The target is TsaE from Flavobacteriales, a bacterial protein that helps make the tRNA modification threonylcarbamoyladenosine. The site lies at its N-terminus, where a strand and a helix present a hydrophobic patch with polar edges.

Target sequence: MVIEYSLNDLDIIAQTILSVITHKVIIFNGDMGTGKTTLIKALVKQLGSKDDVSSPTFSLVNTYETSNWDIYHFDLYRLNSIEEAYDFGIEDYFISDNWLFIEWPEIIKELLPNDYHIISLETLGVEKRQLTLK

The starting design is a 79-residue helical minibinder: DIMRTIITILARAMNILLIIMQRIRRRARRYRRRHGHHHHGHGYEEEVEEELEALQEIREAIGLLRLQIQIRIKREQQQ

Computed backbone of the complex, before any changes:
Amino acid sequence: MVIEYSLNDLDIIAQTILSVITHKVIIFNGDMGTGKTTLIKALVKQLGSKDDVSSPTFSLVNTYETSNWDIYHFDLYRLNSIEEAYDFGIEDYFISDNWLFIEWPEIIKELLPNDYHIISLETLGVEKRQLTLK
Amino acid sequence: DIMRTIITILARAMNILLIIMQRIRRRARRYRRRHGHHHHGHGYEEEVEEELEALQEIREAIGLLRLQIQIRIKREQQQ
Repeated sequence: MVIEYSLNDLDIIAQTILSVITHKVIIFNGDMGTGKTTLIKALVKQLGSKDDVSSPTFSLVNTYETSNWDIYHFDLYRLNSIEEAYDFGIEDYFISDNWLFIEWPEIIKELLPNDYHIISLETLGVEKRQLTLK
Repeated sequence: DIMRTIITILARAMNILLIIMQRIRRRARRYRRRHGHHHHGHGYEEEVEEELEALQEIREAIGLLRLQIQIRIKREQQQ
């Protein structure tokens, strides 16, 4: 599924994504500045969390709460090896039946479950983006 | 309002399709447990995956239509 959108419509885009996906694990591809964290903020809000969303680049993971689930937001940009992912127990998050939003997923591709979604973002202009959902 | 009625109908259709897909997956898991992963069911699992993919494509098409209507309503309210 491919969507071109304005950043002004993020609430509607987040609602649409959540209405069509069938898995809670989502990896996010896109260069820095394409709006991955901004889209994650819209998704977290749409899921019913009131927590502040920011990139967890230094902490590796942030947890946001809703009445039904936890949302784990990973930023693996600074991860140096797959062994570091094992060390903080990332595999336990995959089996938790909670939401996982993963930025910079390349080093942990081998650890992903069989069932997950891929969101890829590209910049089309100042306020325009293209989203591919698989 | 006709546009909001259409959005509601589309959302209900997407939910019905999701429920059907979940039932199909549950039956497939029960079949695998009873007959094992190396059983004579190779064609069965391919048919199940093809049906699920078709239902998901329909859900995505409906979701995109709903998205276009929602954006139009938002833009009309801003004018």

The binder's second helix makes most of the contacts. In the middle, its Leu64 and Leu67 cover the target's Met1, Ile3, Ile12, Ile13 and Thr16. At one end, its Gln56 and Arg59 hydrogen-bond to the target's backbone around Val20; at the other, its Lys74 pairs with the target's Asp9 and Asp11.

All structures and binding effects here are computed, and none is measured. Every edit is to the binder, and each variant is built on and compared with the current lead, initially the starting design.

Gln56→Leu + Leu67→Val + Gln70→Lys makes predicted affinity far lower, leaving no reliable binding pose. Leucine cannot make Gln56's hydrogen bond to the target's Val20 backbone, valine has less reach into the hydrophobic patch, and lysine replaces a glutamine that bonded to the target's Gln15. Any of these could contribute.

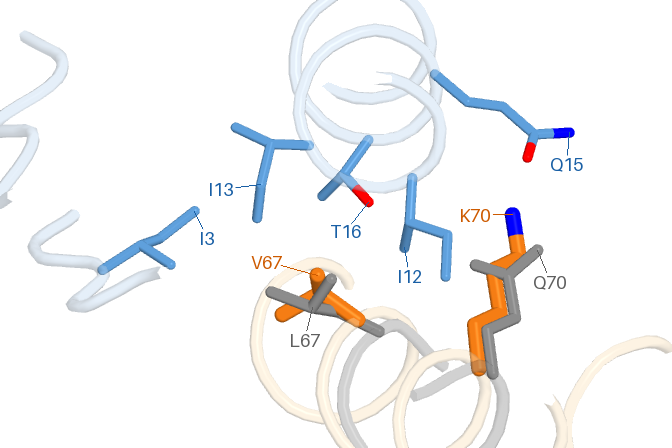
Leu67→Val and Gln70→Lys near the target's Ile3, Ile12, Ile13, Gln15 and Thr16, with old side chains gray, new ones orange and target residues blue. These views use one predicted model apiece and draw its polar contacts as dashes; the text follows the consensus of the predictions, so the two can differ.

With Leu67→Phe, predicted affinity is higher. The ring meets the same target residues as leucine did, Ile3, Ile12, Ile13 and Thr16, and the binder's Ile71 gains contact with the target's Asp9. A larger nonpolar side chain probably fills the patch more completely. This variant becomes the current lead.

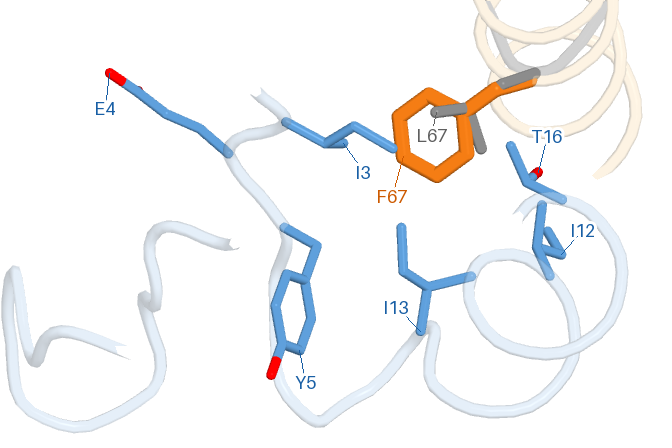
Leu67→Phe among the target's Ile3, Glu4, Tyr5, Ile12, Ile13 and Thr16.

Ile71→Leu lowers predicted affinity. Isoleucine rests against the target's Asp9 and Ile12, while leucine keeps only Asp9. The two side chains are the same size but branch differently, which may matter for reaching Ile12 in this design. Ile71 stays.

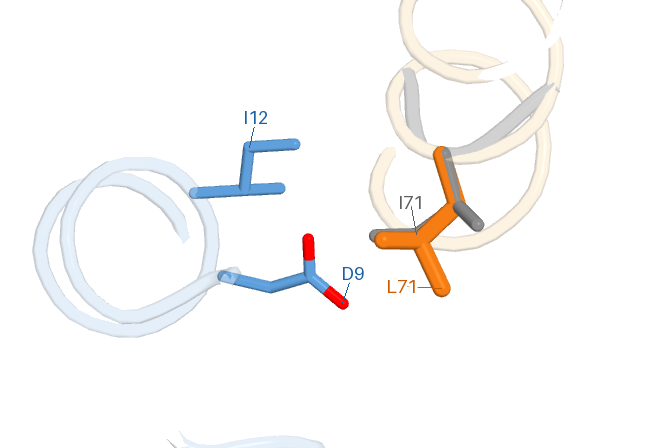
Ile71→Leu beside the target's Asp9 and Ile12.

For Met14→Trp + Arg59→Val + Lys74→Tyr, predicted affinity is far lower, and no dependable pose emerges. Valine cannot reproduce Arg59's hydrogen bonds to the backbone of the target's Ser19 and Val20, and tyrosine lacks the charge that paired Lys74 with the target's Asp9. Tryptophan also adds bulk where Met14 met Ser19 and Val20, so both ends of the interface change at once.

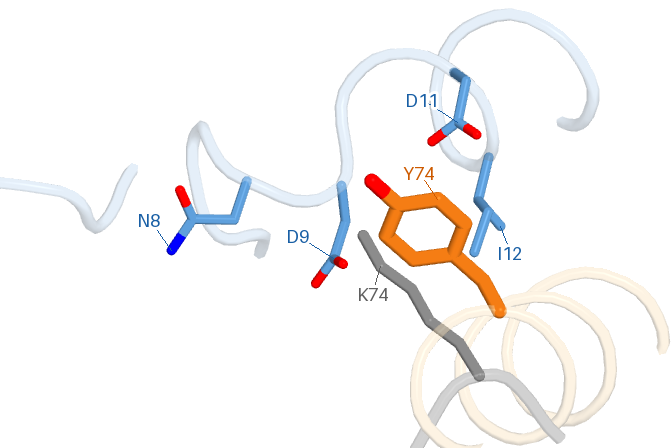
Lys74→Tyr laid onto the earlier design's pose, near the target's Asn8, Asp9, Asp11 and Ile12.

Gly63→Ala leaves predicted affinity about the same. Glycine only grazes the target's Thr16 and Val20; alanine grazes Ser19 too, and the binder's Glu60 comes to rest against Val20. There seems to be room for a methyl group but little to gain from it, and the lead keeps glycine.

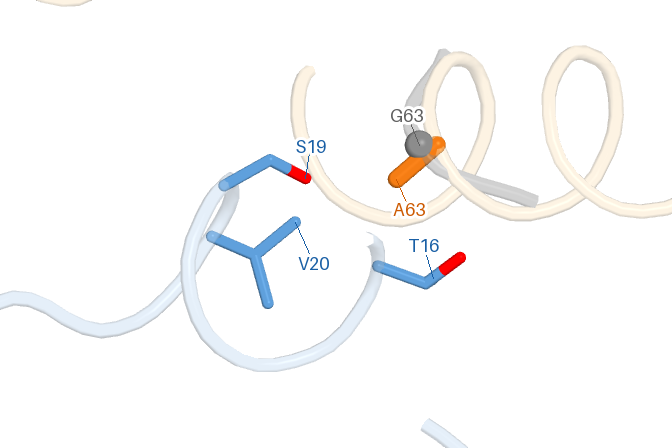
Gly63→Ala facing the target's Thr16, Ser19 and Val20.

Predicted affinity is higher with Met14→Ile + Leu65→Ile. Met14, on the binder's first helix, lay against the target's Ser19 and Val20, whereas isoleucine merely brushes Ser19. Position 65 has no lasting target contact either way. The binder's Glu60 gains contact with Val20, but that also happened with Gly63→Ala without benefit, so the contacts do not explain the gain. Both edits enter the current lead.

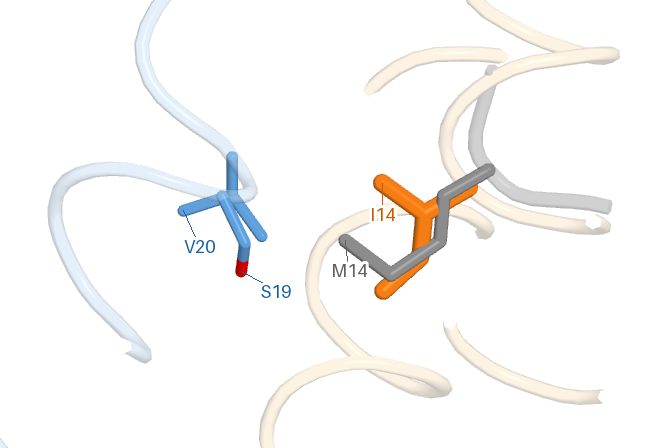
Met14→Ile near the target's Ser19 and Val20.

Arg59→Val + Leu64→Tyr + Arg66→Tyr gives far lower predicted affinity and no trustworthy pose. Arg59's backbone bonds again become impossible, and a bulky, polar-tipped ring replaces the leucine that sat on the target's Met1 and Ile3. Arg66 had only a glancing contact with the target's Gln15, so the other edits are the likelier causes.

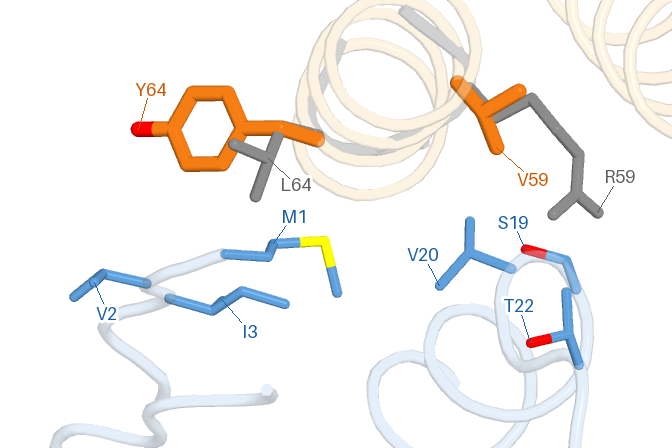
Arg59→Val and Leu64→Tyr laid onto the earlier design's pose, with the target's Met1, Val2, Ile3, Ser19, Val20 and Thr22.

After Arg59→Lys + Arg75→Phe, predicted affinity is far lower, with no convincing placement on the target. Lysine keeps the positive charge but lacks arginine's broad guanidinium group, which suits bonding to neighboring backbone carbonyls. Phenylalanine, meanwhile, cannot form the salt bridge that Arg75 made with the target's Asp9. The two effects cannot be separated here.

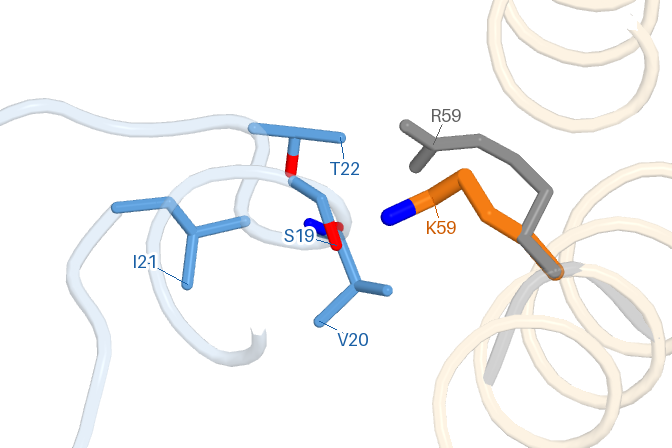
Arg59→Lys laid onto the earlier design's pose, beside the target's Ser19, Val20, Ile21 and Thr22.

Arg66→Ala + Phe67→Arg + Gln70→Arg also makes predicted affinity far lower, and the pose becomes uncertain. Arginine at 67 would bring a charge into the target's cluster of Ile3, Ile12 and Ile13, which is probably costly. The variant also replaces Gln70, which contacted the target's Ile12 and Gln15, and trims the peripheral Arg66.

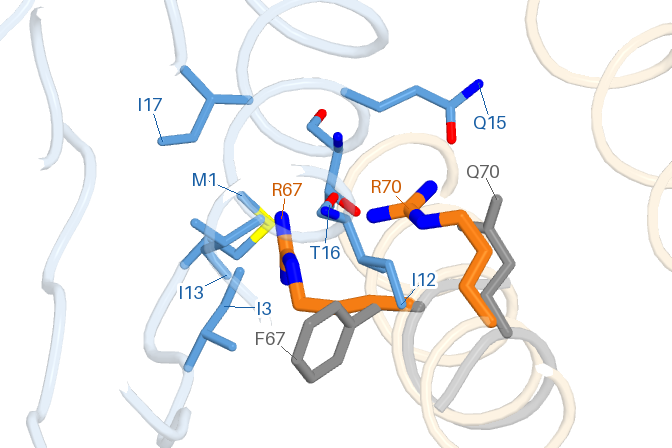
Phe67→Arg and Gln70→Arg laid onto the earlier design's pose, around the target's Met1, Ile3, Ile12, Ile13, Gln15, Thr16 and Ile17.

Predicted affinity falls far below the lead's with Arg59→Leu + Phe67→Tyr, and no pose can be relied on. Leucine offers nonpolar surface to the target's Val20 but no side-chain hydrogen bonds, while tyrosine adds a hydroxyl to the ring in the hydrophobic patch. Replacing Arg59 is the common thread with several earlier losses, though always alongside other edits.

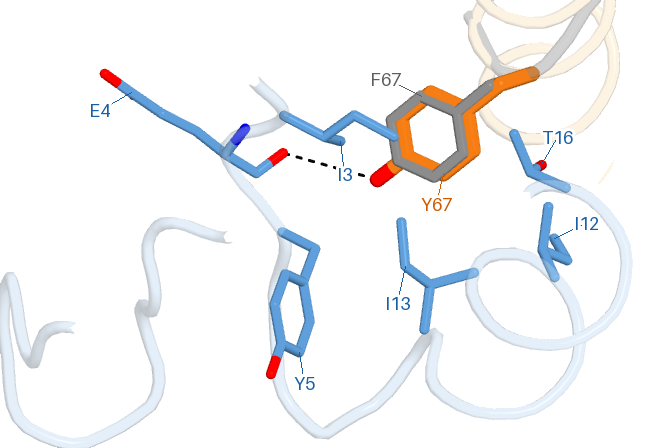
Phe67→Tyr with the target's Ile3, Glu4, Tyr5, Ile12, Ile13 and Thr16.

Arg12→Ala + Gly41→Thr + Gly63→Ala yields higher predicted affinity. The binder's positions 12 and 41 make no sustained target contact before or after, and Ala63 again just skims the target's Thr16, Ser19 and Val20. Gly63→Ala alone made little difference earlier, so the gain may involve the distant edits or the combination, perhaps through a steadier binder fold. All three pass into the current lead.

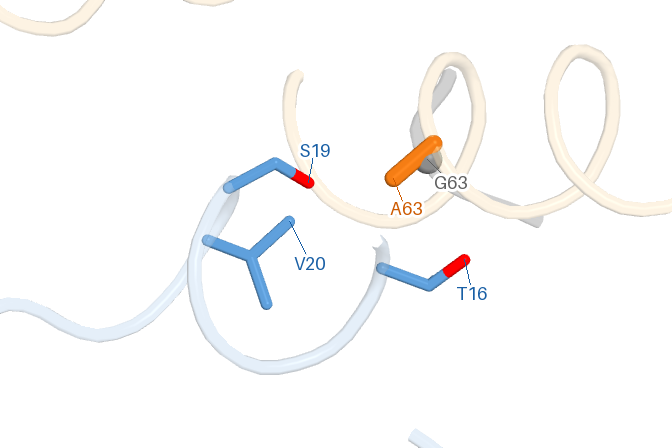
Gly63→Ala next to the target's Thr16, Ser19 and Val20.

With Glu60→Arg + Ala63→Ser + Phe67→Lys, predicted affinity is far lower. The binder adopts a different pose, and these positions leave their old partners, including the target's Met1, Ile3 and Val20. Instead, Arg60 bonds to the backbone of the target's Asp87, Ser63 bonds to its Asp92, and Lys67 forms a salt bridge with its Glu91. A more polar, positive face apparently suits this acidic stretch better than the original patch.

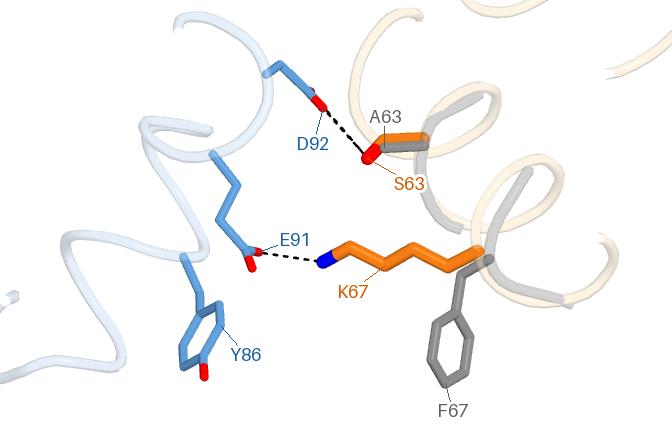
Phe67→Lys and Ala63→Ser, with the old binder laid onto the new pose, near the target's Tyr86, Glu91 and Asp92.

Leu18→Ile + Glu60→Met + Phe67→Tyr lowers predicted affinity. Tyrosine keeps the ring's contacts with the target's Ile3, Ile12 and Ile13, adds Thr16, and hydrogen-bonds to the Glu4 backbone. Met60 covers the target's Met1 and Val20 as glutamate did, while position 18 loses a faint contact with Thr22. The binder's Arg59 trades its backbone bond to the target's Val20 for one to Ile21. Tyrosine can evidently fit, but an added hydrogen bond does not guarantee a gain, and no single edit can be blamed.

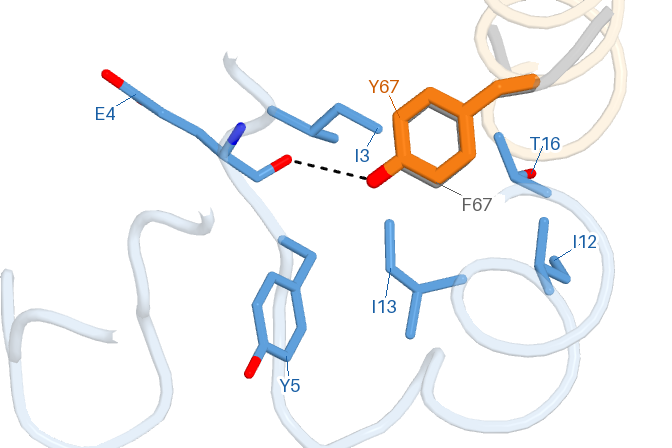
Phe67→Tyr amid the target's Ile3, Glu4, Tyr5, Ile12, Ile13 and Thr16.

For Arg66→Gln + Ile71→Tyr + Lys74→Ile, predicted affinity is far lower. Ile74 still touches the target's Ile12 but loses lysine's salt bridges to Asp9 and Asp11 and its bond to the Asn8 backbone. Tyr71 retains isoleucine's partners, while the binder's Gln70 slips off Ile12 and position 66 no longer brushes Gln15. Losing the positive charge beside the aspartates is the most plausible cause.

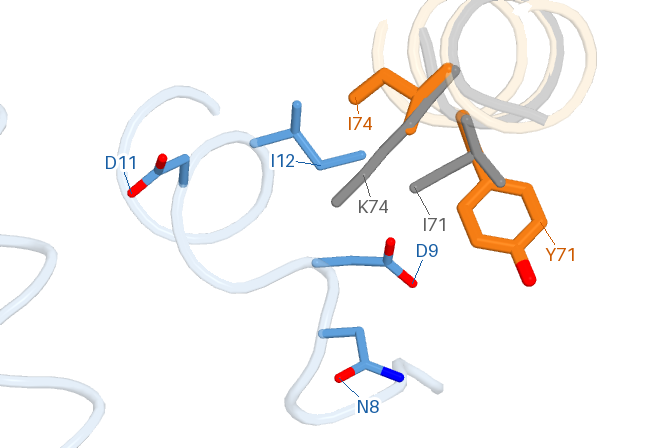
Lys74→Ile and Ile71→Tyr beside the target's Asn8, Asp9, Asp11 and Ile12.

Arg30→Glu + Arg66→Ala + Ile71→Leu leaves predicted affinity essentially unchanged, and the lead stands. Position 30 has no lasting target contact, and Ala66 gives up only a light touch on the target's Gln15. Leu71 again keeps the target's Asp9 and loses Ile12, this time with no net penalty. The other edits or the newer lead may offset that loss; the contacts do not show how.

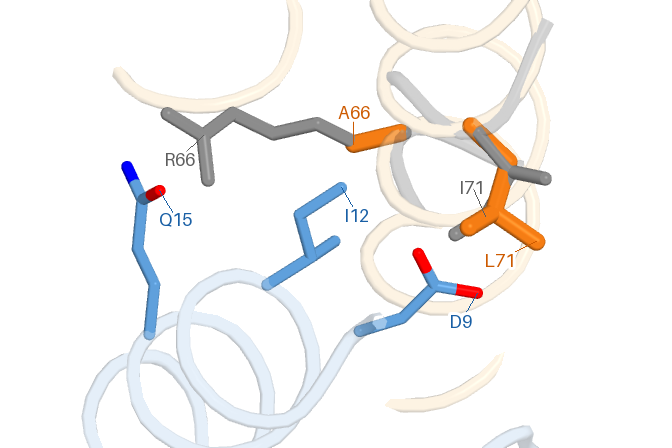
Ile71→Leu and Arg66→Ala near the target's Asp9, Ile12 and Gln15.

Predicted affinity holds about level with Gln70→Leu, which is not adopted. Leucine still lies against the target's Ile12 but cannot hydrogen-bond to Gln15. The binder's Arg66 bonds to Gln15 instead, which may compensate.

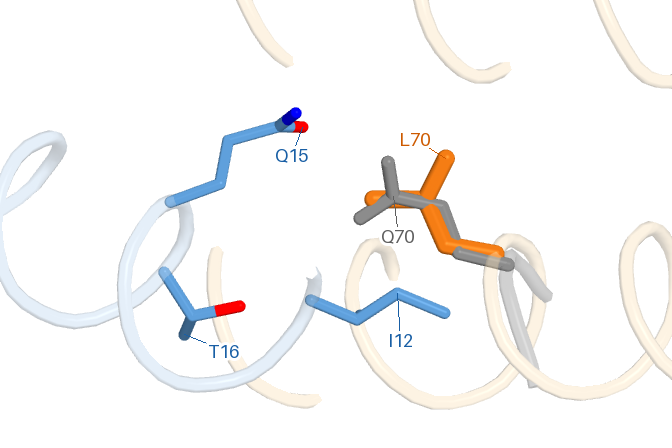
Gln70→Leu beside the target's Ile12, Gln15 and Thr16.

Asp1→Asn makes no appreciable difference to predicted affinity and is left out. It removes a negative charge at the binder's N-terminus, where neither side chain engages the target.

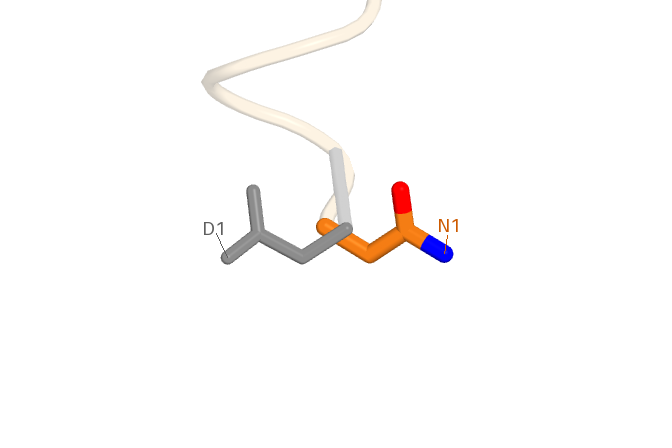
Asp1→Asn, with no target residue close enough to draw.

With His40→Arg, predicted affinity is likewise about the same, so histidine stays. This position sits in the loop between the binder's helices, and even the longer, charged arginine finds no regular partner on the target.

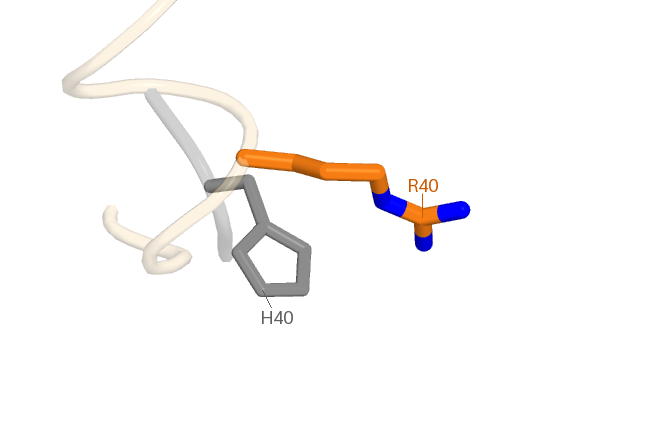
His40→Arg, with no target residue near enough to show.

Ile14→Phe + Gln56→Met + Leu64→Val makes predicted affinity far lower. Phe14 now presses on the target's Ser19 and Val20, Val64 keeps Met1 and Ile3, and the binder's Phe67 gains Tyr5. But Met56 only skims the target's Val20 and Thr22, without glutamine's backbone bond, and the unedited Arg59 loses its hold on Ser19 and Val20. The new ring may crowd the arginine out, and the added packing apparently cannot replace those bonds.

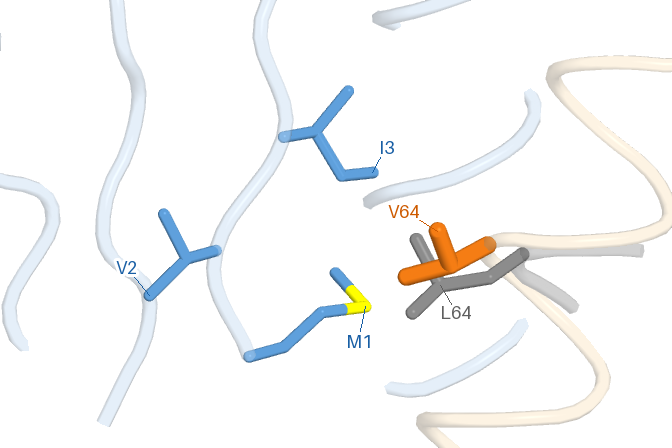
Leu64→Val against the target's Met1, Val2 and Ile3.

The best design overall carries Arg12→Ala + Met14→Ile + Gly41→Thr + Gly63→Ala + Leu65→Ile + Leu67→Phe. Its predicted affinity is far higher than the starting design's, and its interface is modelled with confidence.

Final sequence: DIMRTIITILAAAINILLIIMQRIRRRARRYRRRHGHHHHTHGYEEEVEEELEALQEIREAIALIRFQIQIRIKREQQQ

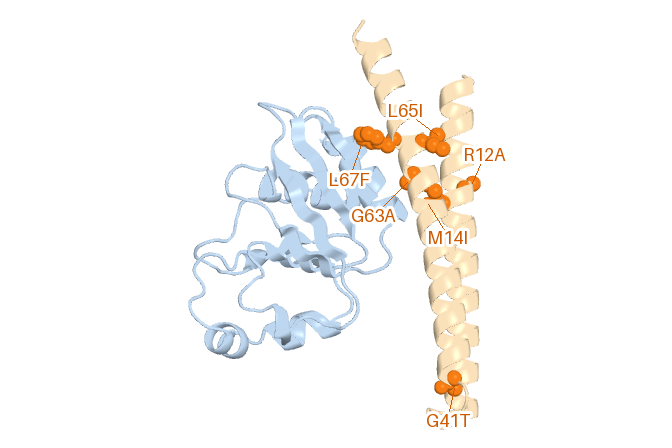
The whole final complex, with the target pale blue, the binder pale orange and side chains that differ from the start as orange spheres.

The predictions favor a hydrophobic center held between polar anchors. At the center, binder position 67 does best with phenylalanine against the target's Ile3, Ile12 and Ile13, the only gain traced to a single edit. Around it, Leu64 covers the target's Met1 and Ile3, Glu60 lies on Met1 and Val20, and Ile71 reaches Asp9 and Ile12. Position 63 accommodates glycine or alanine, and position 70 accepts glutamine or leucine against the target's Ile12.

At one end, the predictions favor the hydrogen-bond donors Gln56 and Arg59 facing the target's backbone at Ser19 and Val20. At the other, they favor Lys74, with its positive charge beside the target's Asp9 and Asp11. They disfavor nonpolar replacements for these anchors, lysine at 59, a positive charge at 67 and large aromatics at 14, although all of that evidence comes from combined edits.